Biochemist: The target is a DUF433 domain-containing protein, with this sequence: MTFPRITIDPEVMGGAPCVRQSRVPVATLLAMMAEGMSVTDILTDLPFLDEEDLAEVLNFAADAVRDRAAR

The starting minibinder is: MDDMSEEEAEEYEADKKIFIAMLRFNLELVELLLEMDVDDETRQRLEEYKKELKILKNSGDYSKENFEILQKVLKFLFEILEEEDEE

A model of the two together, with the target as the first chain:
């Protein structure tokens, strides 16, 4: 599955996956959600993101976990 | 004409997508951690959360309250991952 909203660029954040042209790492968004921030809170803090970005972040992370398990 | 229909439907579908993706991420993490060498107490907690996540999946109840449960489970799973990444 491709994730058009996720960018992996060695020049940006050491190659960590980030959302679109922003410097917001996927890992940062996952941490915000784990700490209990609502979707509304996250989008208020990062208004250049939208709900589809968050959905892609979560699905990207799920795929990465599944691939690591060598299924 | 009802001014709530299209905008509210789009928000509902986006919230649903995020919920389903969060649930999937939690389940993939639980399965990964259960295959790792974790202690018995952690394994028991993982099995309990796996049951809860499957109940949530089968319920189709995409409520805000249930999303908060997913967030609490995710925090627990990240705490286990941090213990495994002590270097």
């Amino acid at each position: 599955m491709t994730f058009p909203r996720i960018t992996i660029d060695p020049e940006v954040m050491g190659g960590a996956p980030c959302v679109r042209q922003s410097r917001v790492p996927v890992a940062t968004l996952l941490a915000m959600m784990a700490e209990g921030m609502s979707v509304t809170d996250i989008l208020t803090d990062l208004p250049f993101l939208d709900e589809e970005d968050l959905a892609e972040v979560l699905n990207f992370a799920a795929d990465a976990v599944r691939d690591r398990a060598a299924r | 004409m009802d001014d709530m229909s299209e905008e509210e439907a789009e928000e509902y579908e986006a919230d649903k997508k995020i919920f389903i993706a969060m649930l999937r991420f939690n389940l993939e993490l639980v399965e990964l951690l259960l295959e790792m060498d974790v202690d018995d107490e952690t394994r028991q907690r993982l099995e309990e959360y796996k049951k809860e996540l499957k109940i949530l999946k089968n319920s189709g109840d995409y409520s805000k309250e249930n999303f908060e449960i997913l967030q609490k489970v995710l925090k627990f799973l990240f705490e286990i991952l941090e213990e495994e990444d002590e270097e």

Structural biologist: Every structure and outcome here is a computed prediction, with no experiment to confirm it.

Biochemist: With the starting design as the template, what does A21N+E28D+K75D do?

Structural biologist: Binder A21 rests on target L58, E28 lies against target A62, V65 and R66, and K75 forms a salt bridge with target E35. The variant ranks far lower, and the template stays. No reliable binding pose emerges, so I can only guess at the cause: a polar group beside leucine, a shortened acid or a reversed charge could each hurt.

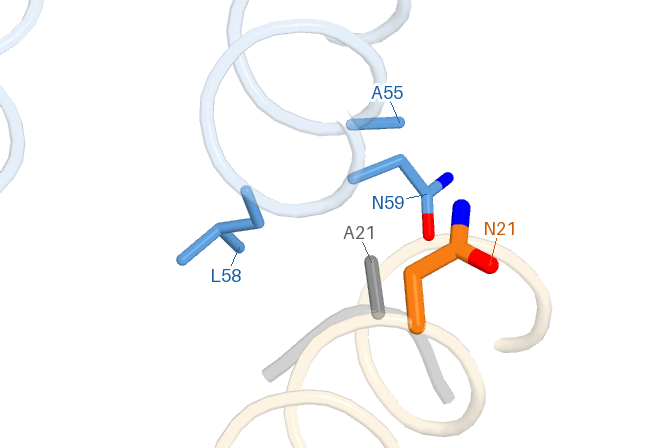
A21N is overlaid on the template's pose, with the old side chain gray, the new one orange, and target A55, L58 and N59 blue. Only one of the repeated predictions is pictured each time, with dashes for its possible hydrogen bonds; the text counts only contacts that most of the models share.

Biochemist: What about A21L+Q71L?

Structural biologist: A21 meets target L58, while Q71 hydrogen-bonds to the backbone of target M33 and M37 and touches G36. Computed binding goes down sharply. L21 reaches target A55, L58 and N59, but L71 only grazes the target, and binder F67 and K75 lose contacts. Leucine's side chain cannot form hydrogen bonds, a likely cost, though bulk at 21 may contribute.

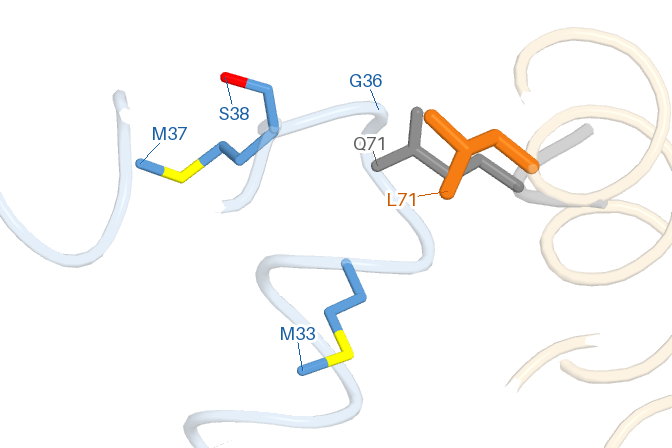
Q71L is shown beside target M33, G36, M37 and S38.

Biochemist: How does K17M+I18M+F67Y fare?

Structural biologist: K17 pairs with target E52, I18 nestles among target V39, E51, L54 and A55, and F67 also meets V39. The rank is essentially unchanged, so the template stays. M17 trades the salt bridge for packing against target E52 and A55, M18 adds target L58, and Y67 just brushes V39. Gains and losses may cancel.

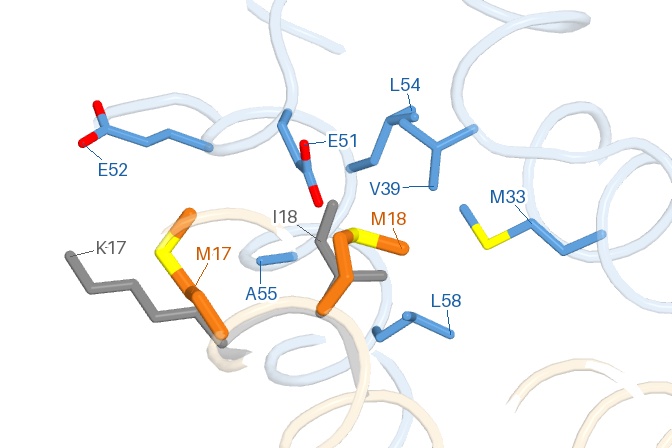
K17M+I18M is shown with target residues including V39, E52, A55 and L58.

Biochemist: And M22A+F25L+E31D?

Structural biologist: M22 touches target M33 and L58, F25 covers target L30, A61, A62 and V65, and E31 has no lasting partner. This design ranks higher and becomes the template. A22 keeps L58, L25 keeps A61 and A62, and D31 remains free. The reduced contacts don't explain the gain. Smaller side chains might seat the helix more comfortably, but no single change can be credited.

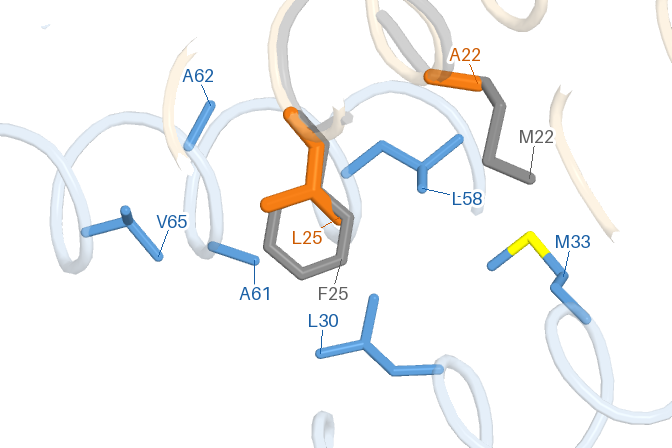
M22A+F25L is shown against target L30, M33, L58, A61, A62 and V65.

Biochemist: What happens with A21E+A22P+L25A?

Structural biologist: A21 and A22 share target L58, and L25 sits against target A61 and A62. The design ranks far worse, with no dependable pose. Proline tends to break helices, glutamate brings charge to a nonpolar patch, and alanine gives up packing, so any of them could be responsible.

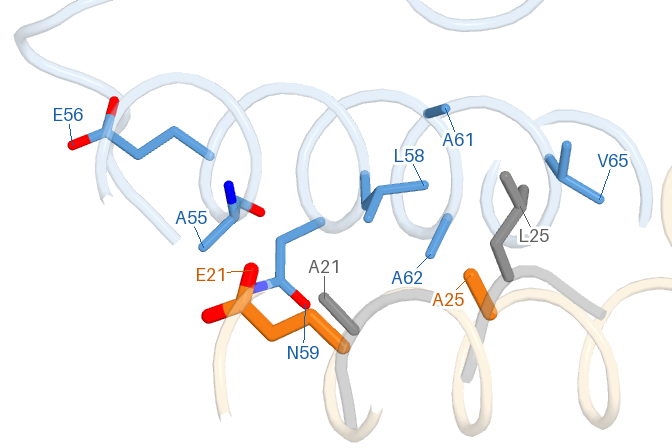
A21E+L25A is overlaid on the template's pose near target L58, N59, A61 and A62.

Biochemist: Where does A22K+E35L+D85Q land?

Structural biologist: A22 contacts target L58, the binder's E35 skims target A69, and D85 makes a salt bridge with target R68. It lands far lower in rank. K22 still meets L58 and L35 settles against A69, but Q85 hardly reaches R68, and binder F67, L74 and K75 lose contacts. Lysine beside a hydrophobic patch, or the missing salt bridge, may loosen the binder's third helix.

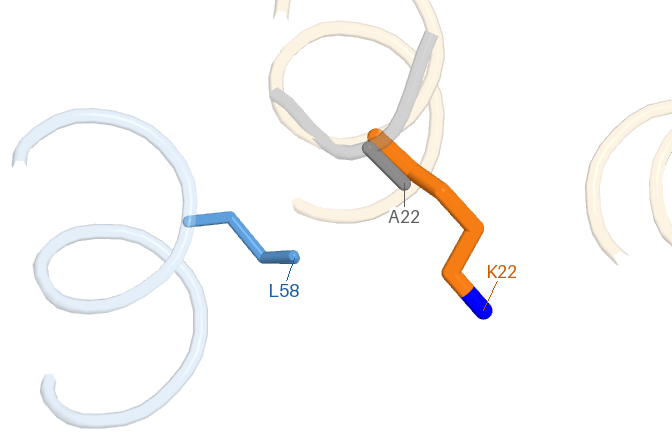
A22K is shown next to target L58.

Biochemist: What comes of I18A+E28D+L29K?

Structural biologist: I18 fills the space by target V39, E51, L54 and A55. E28 spans target A62, V65 and R66, and L29 shares V65. Computed binding goes down steeply, and the binder cannot be placed with confidence. Shortening side chains and charging a nonpolar contact plausibly undermines packing along the first helix.

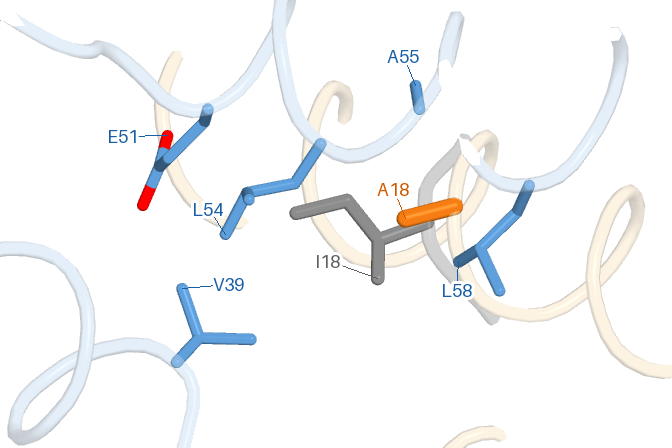
I18A is overlaid on the template's pose among target V39, E51, L54, A55 and L58.

Biochemist: How about K17R+I18V+L74F?

Structural biologist: K17 bridges to target E52, I18 occupies the patch by target V39 and L54, and L74 touches target A34. This one ranks lower. R17 keeps the bridge and F74 adds target L30 and M33, but V18 loses V39 and L54, and binder Q71 loses its hydrogen bond to M33. Valine may be too short, or phenylalanine may displace its neighbors.

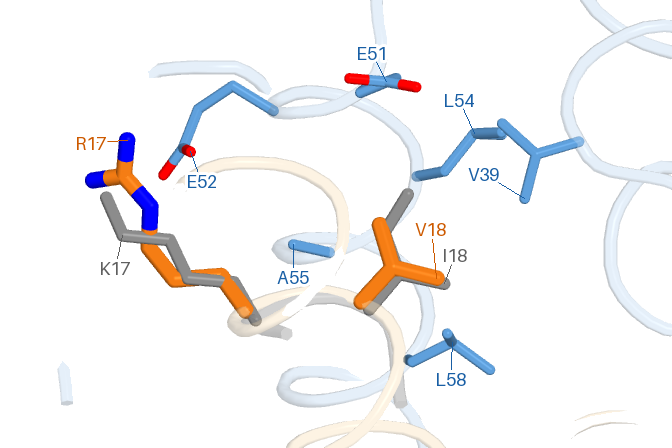
K17R+I18V is shown with target V39, E51, E52, L54, A55 and L58.

Biochemist: What does E28I+L29D give?

Structural biologist: Both original residues lean on target V65, with E28 also reaching target A62 and R66. The pair ranks much worse. I28 keeps the same partners, while D29 has little contact with V65, and binder L32 and D85 let go of target R68. I suspect the charge beside a nonpolar valine, although this step doesn't isolate it.

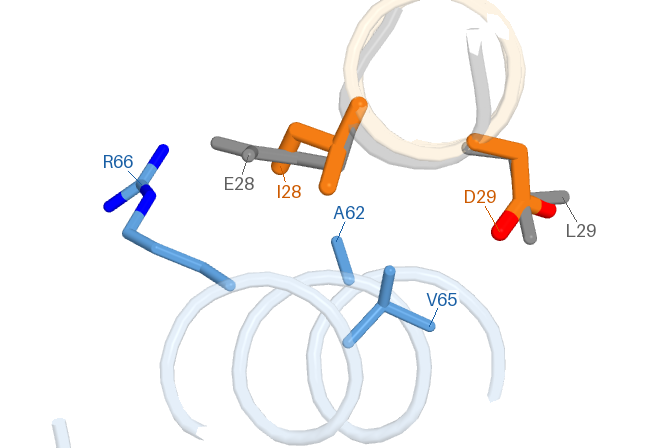
E28I+L29D is shown facing target A62, V65 and R66.

Biochemist: And L25F+D85E?

Structural biologist: L25 lies against target A61 and A62, and D85 pairs with target R68. Computed binding goes down. F25 regains target L30 and V65, but E85 has no stable partner and binder L32 loses R68. That fits a preference for leucine at 25, yet the lost salt bridge could equally account for it.

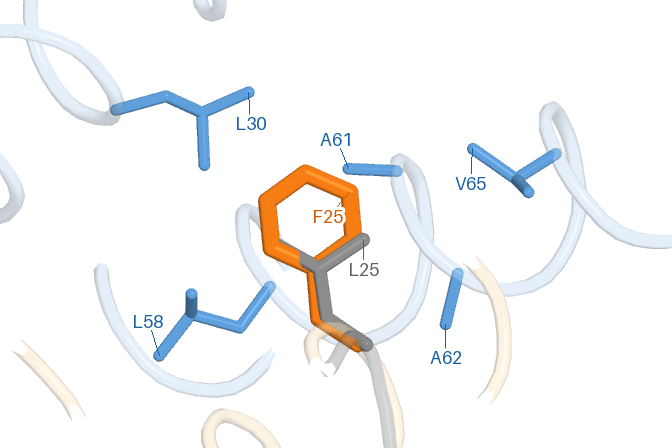
L25F is shown among target L30, L58, A61, A62 and V65.

Biochemist: What is the effect of A22K+K75M?

Structural biologist: A22 adjoins target L58, and K75 touches target A34 while pairing with target E35. The variant ranks far lower. K22 retains L58, and M75 lies along target A34, E35 and G36 without a salt bridge. Binder I18, F67 and Q71 also shed contacts. Both steps with lysine at 22 fare badly, suggesting a poor fit, though neither tests it alone.

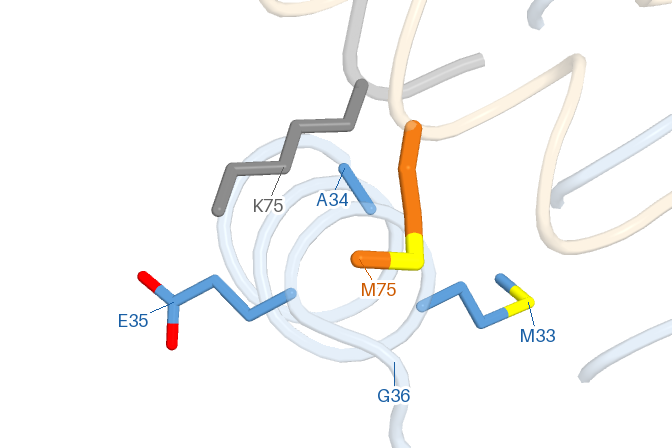
K75M is shown alongside target M33, A34, E35 and G36.

Biochemist: How does A21G+E28D+F67L compare?

Structural biologist: A21 meets target L58, E28 stretches over target A62, V65 and R66, and F67 covers target V39. It ranks worse than the template. G21 and L67 make only glancing contact, and D28 holds just V65. Each replacement is smaller, so lost reach is a reasonable explanation, and glycine may also destabilize the helix.

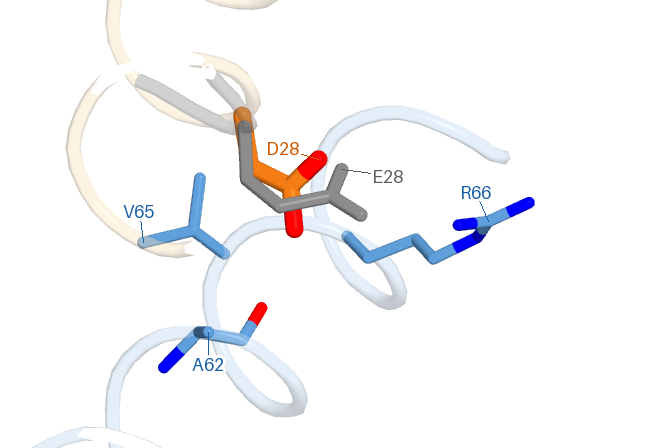
E28D is shown near target A62, V65 and R66.

Biochemist: What about A21V+E28A+F78I?

Structural biologist: A21 again sits on target L58 and E28 on target A62, V65 and R66, while F78 covers target L30 and A34. Computed binding goes down a long way. V21 adds target A55 and N59, but binder A22 loses L58. A28 gives up A62, and I78 scarcely reaches A34. Crowding at 21, gaps elsewhere or both could explain it.

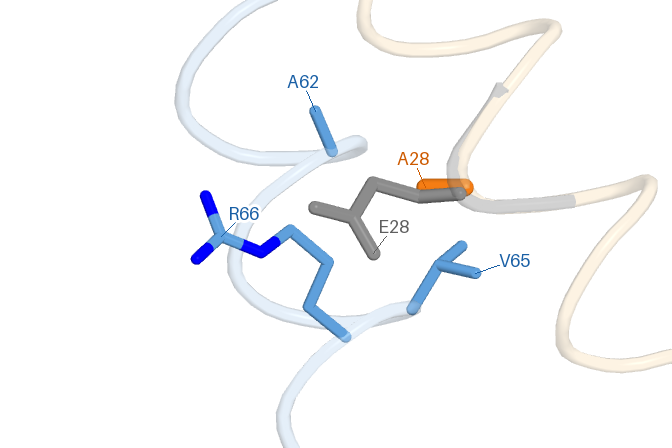
E28A is shown opposite target A62, V65 and R66.

Biochemist: And A21Y+L74Y+D85E?

Structural biologist: The original residues engage target L58, A34 and R68, respectively. The design ranks much lower, and its pose is too uncertain for reading contacts. Tyrosine may be too large at either site. Every replacement of A21 so far belongs to a lower-ranking design, though always alongside other changes.

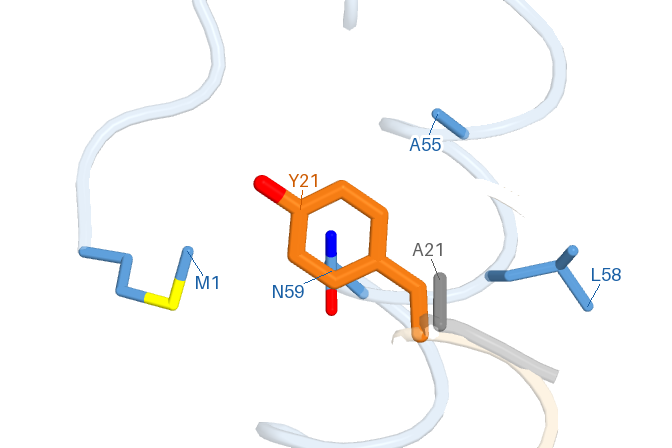
A21Y is overlaid on the template's pose near target M1, A55, L58 and N59.

Biochemist: What happens with A14K+I20L?

Structural biologist: A14 touches target E51, and I20 has no consistent contact. Computed binding goes up, making this the new template. K14 still lies against E51, L20 stays free, and binder K17 gains target A55. A positive charge near acidic target E51 and E52 may help, but no new salt bridge appears, and leucine could instead contribute by favoring the helix.

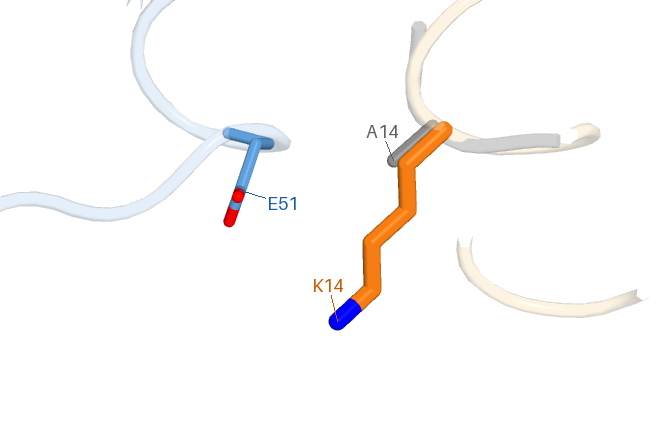
A14K is shown beside target E51.

Biochemist: How does V38I+F67M+F78M fare?

Structural biologist: V38 sits in a binder loop without a regular partner, F67 touches target V39, and F78 meets target L30 and A34. The rank holds about level, and the template stays. I38 and M67 make no persistent contact, and M78 only brushes its partners. These aromatic contacts seem dispensable here.

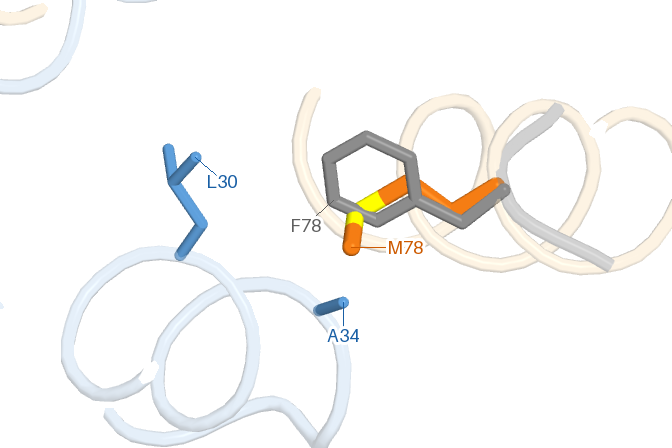
F78M is shown with target L30 and A34.

Biochemist: What does E35T+F67M+E68K do?

Structural biologist: The binder's E35 grazes target A69, F67 rests on target V39, and E68 has no lasting partner. Computed binding stays about the same, so these changes are not kept. None of the new side chains steadily engages the target, again suggesting that position 67 contributes little.

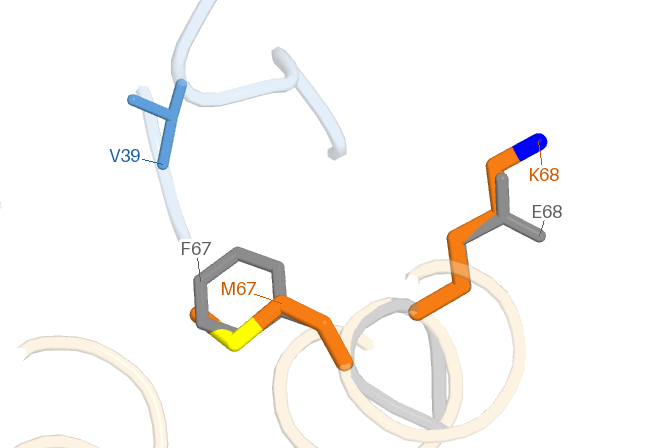
F67M+E68K is shown with target V39.

Biochemist: Which design ranks highest overall?

Structural biologist: The one carrying A14K+I20L+M22A+F25L+E31D, which ranks better than the start and has a confidently predicted interface: MDDMSEEEAEEYEKDKKIFLAALRLNLELVDLLLEMDVDDETRQRLEEYKKELKILKNSGDYSKENFEILQKVLKFLFEILEEEDEE

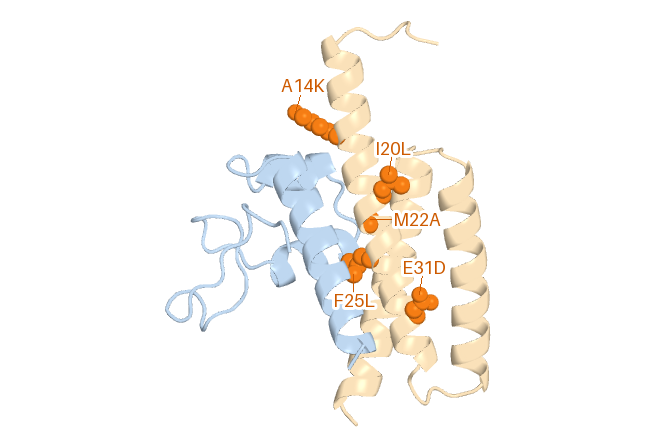
The whole complex shows the target in pale blue and the binder in pale orange, with side chains changed from the start as orange spheres.

Biochemist: So what does this target want from a binder?

Structural biologist: The predictions favor a helix whose nonpolar side chains are sized to the target's surface. Binder I18 reaches target V39 and A55, small A21 and A22 accommodate target L58, and medium-sized L25 meets target A61 and A62. Further along, the long E28 side chain, L29 and L32 gather around target V65.

Around that core, they favor matched polar partners: lysines at binder 14 and 17 by target E51 and E52, R24 with target N59 and D63, K75 with target E35, and D85 with target R68. Binder Q71 supplies hydrogen bonds to the target backbone, while L74 and F78 cover target A34. Position 67 looks tolerant, and methionine appears acceptable at 78.

They disfavor designs with bulk or charge at 21 and 22, proline or glycine in that stretch, charge at 29, shorter side chains at 18 and 28, or lost polar interactions at 71, 75 and 85. Because the changes come in groups, each preference is an inference, and broader contact alone does not guarantee better predicted binding.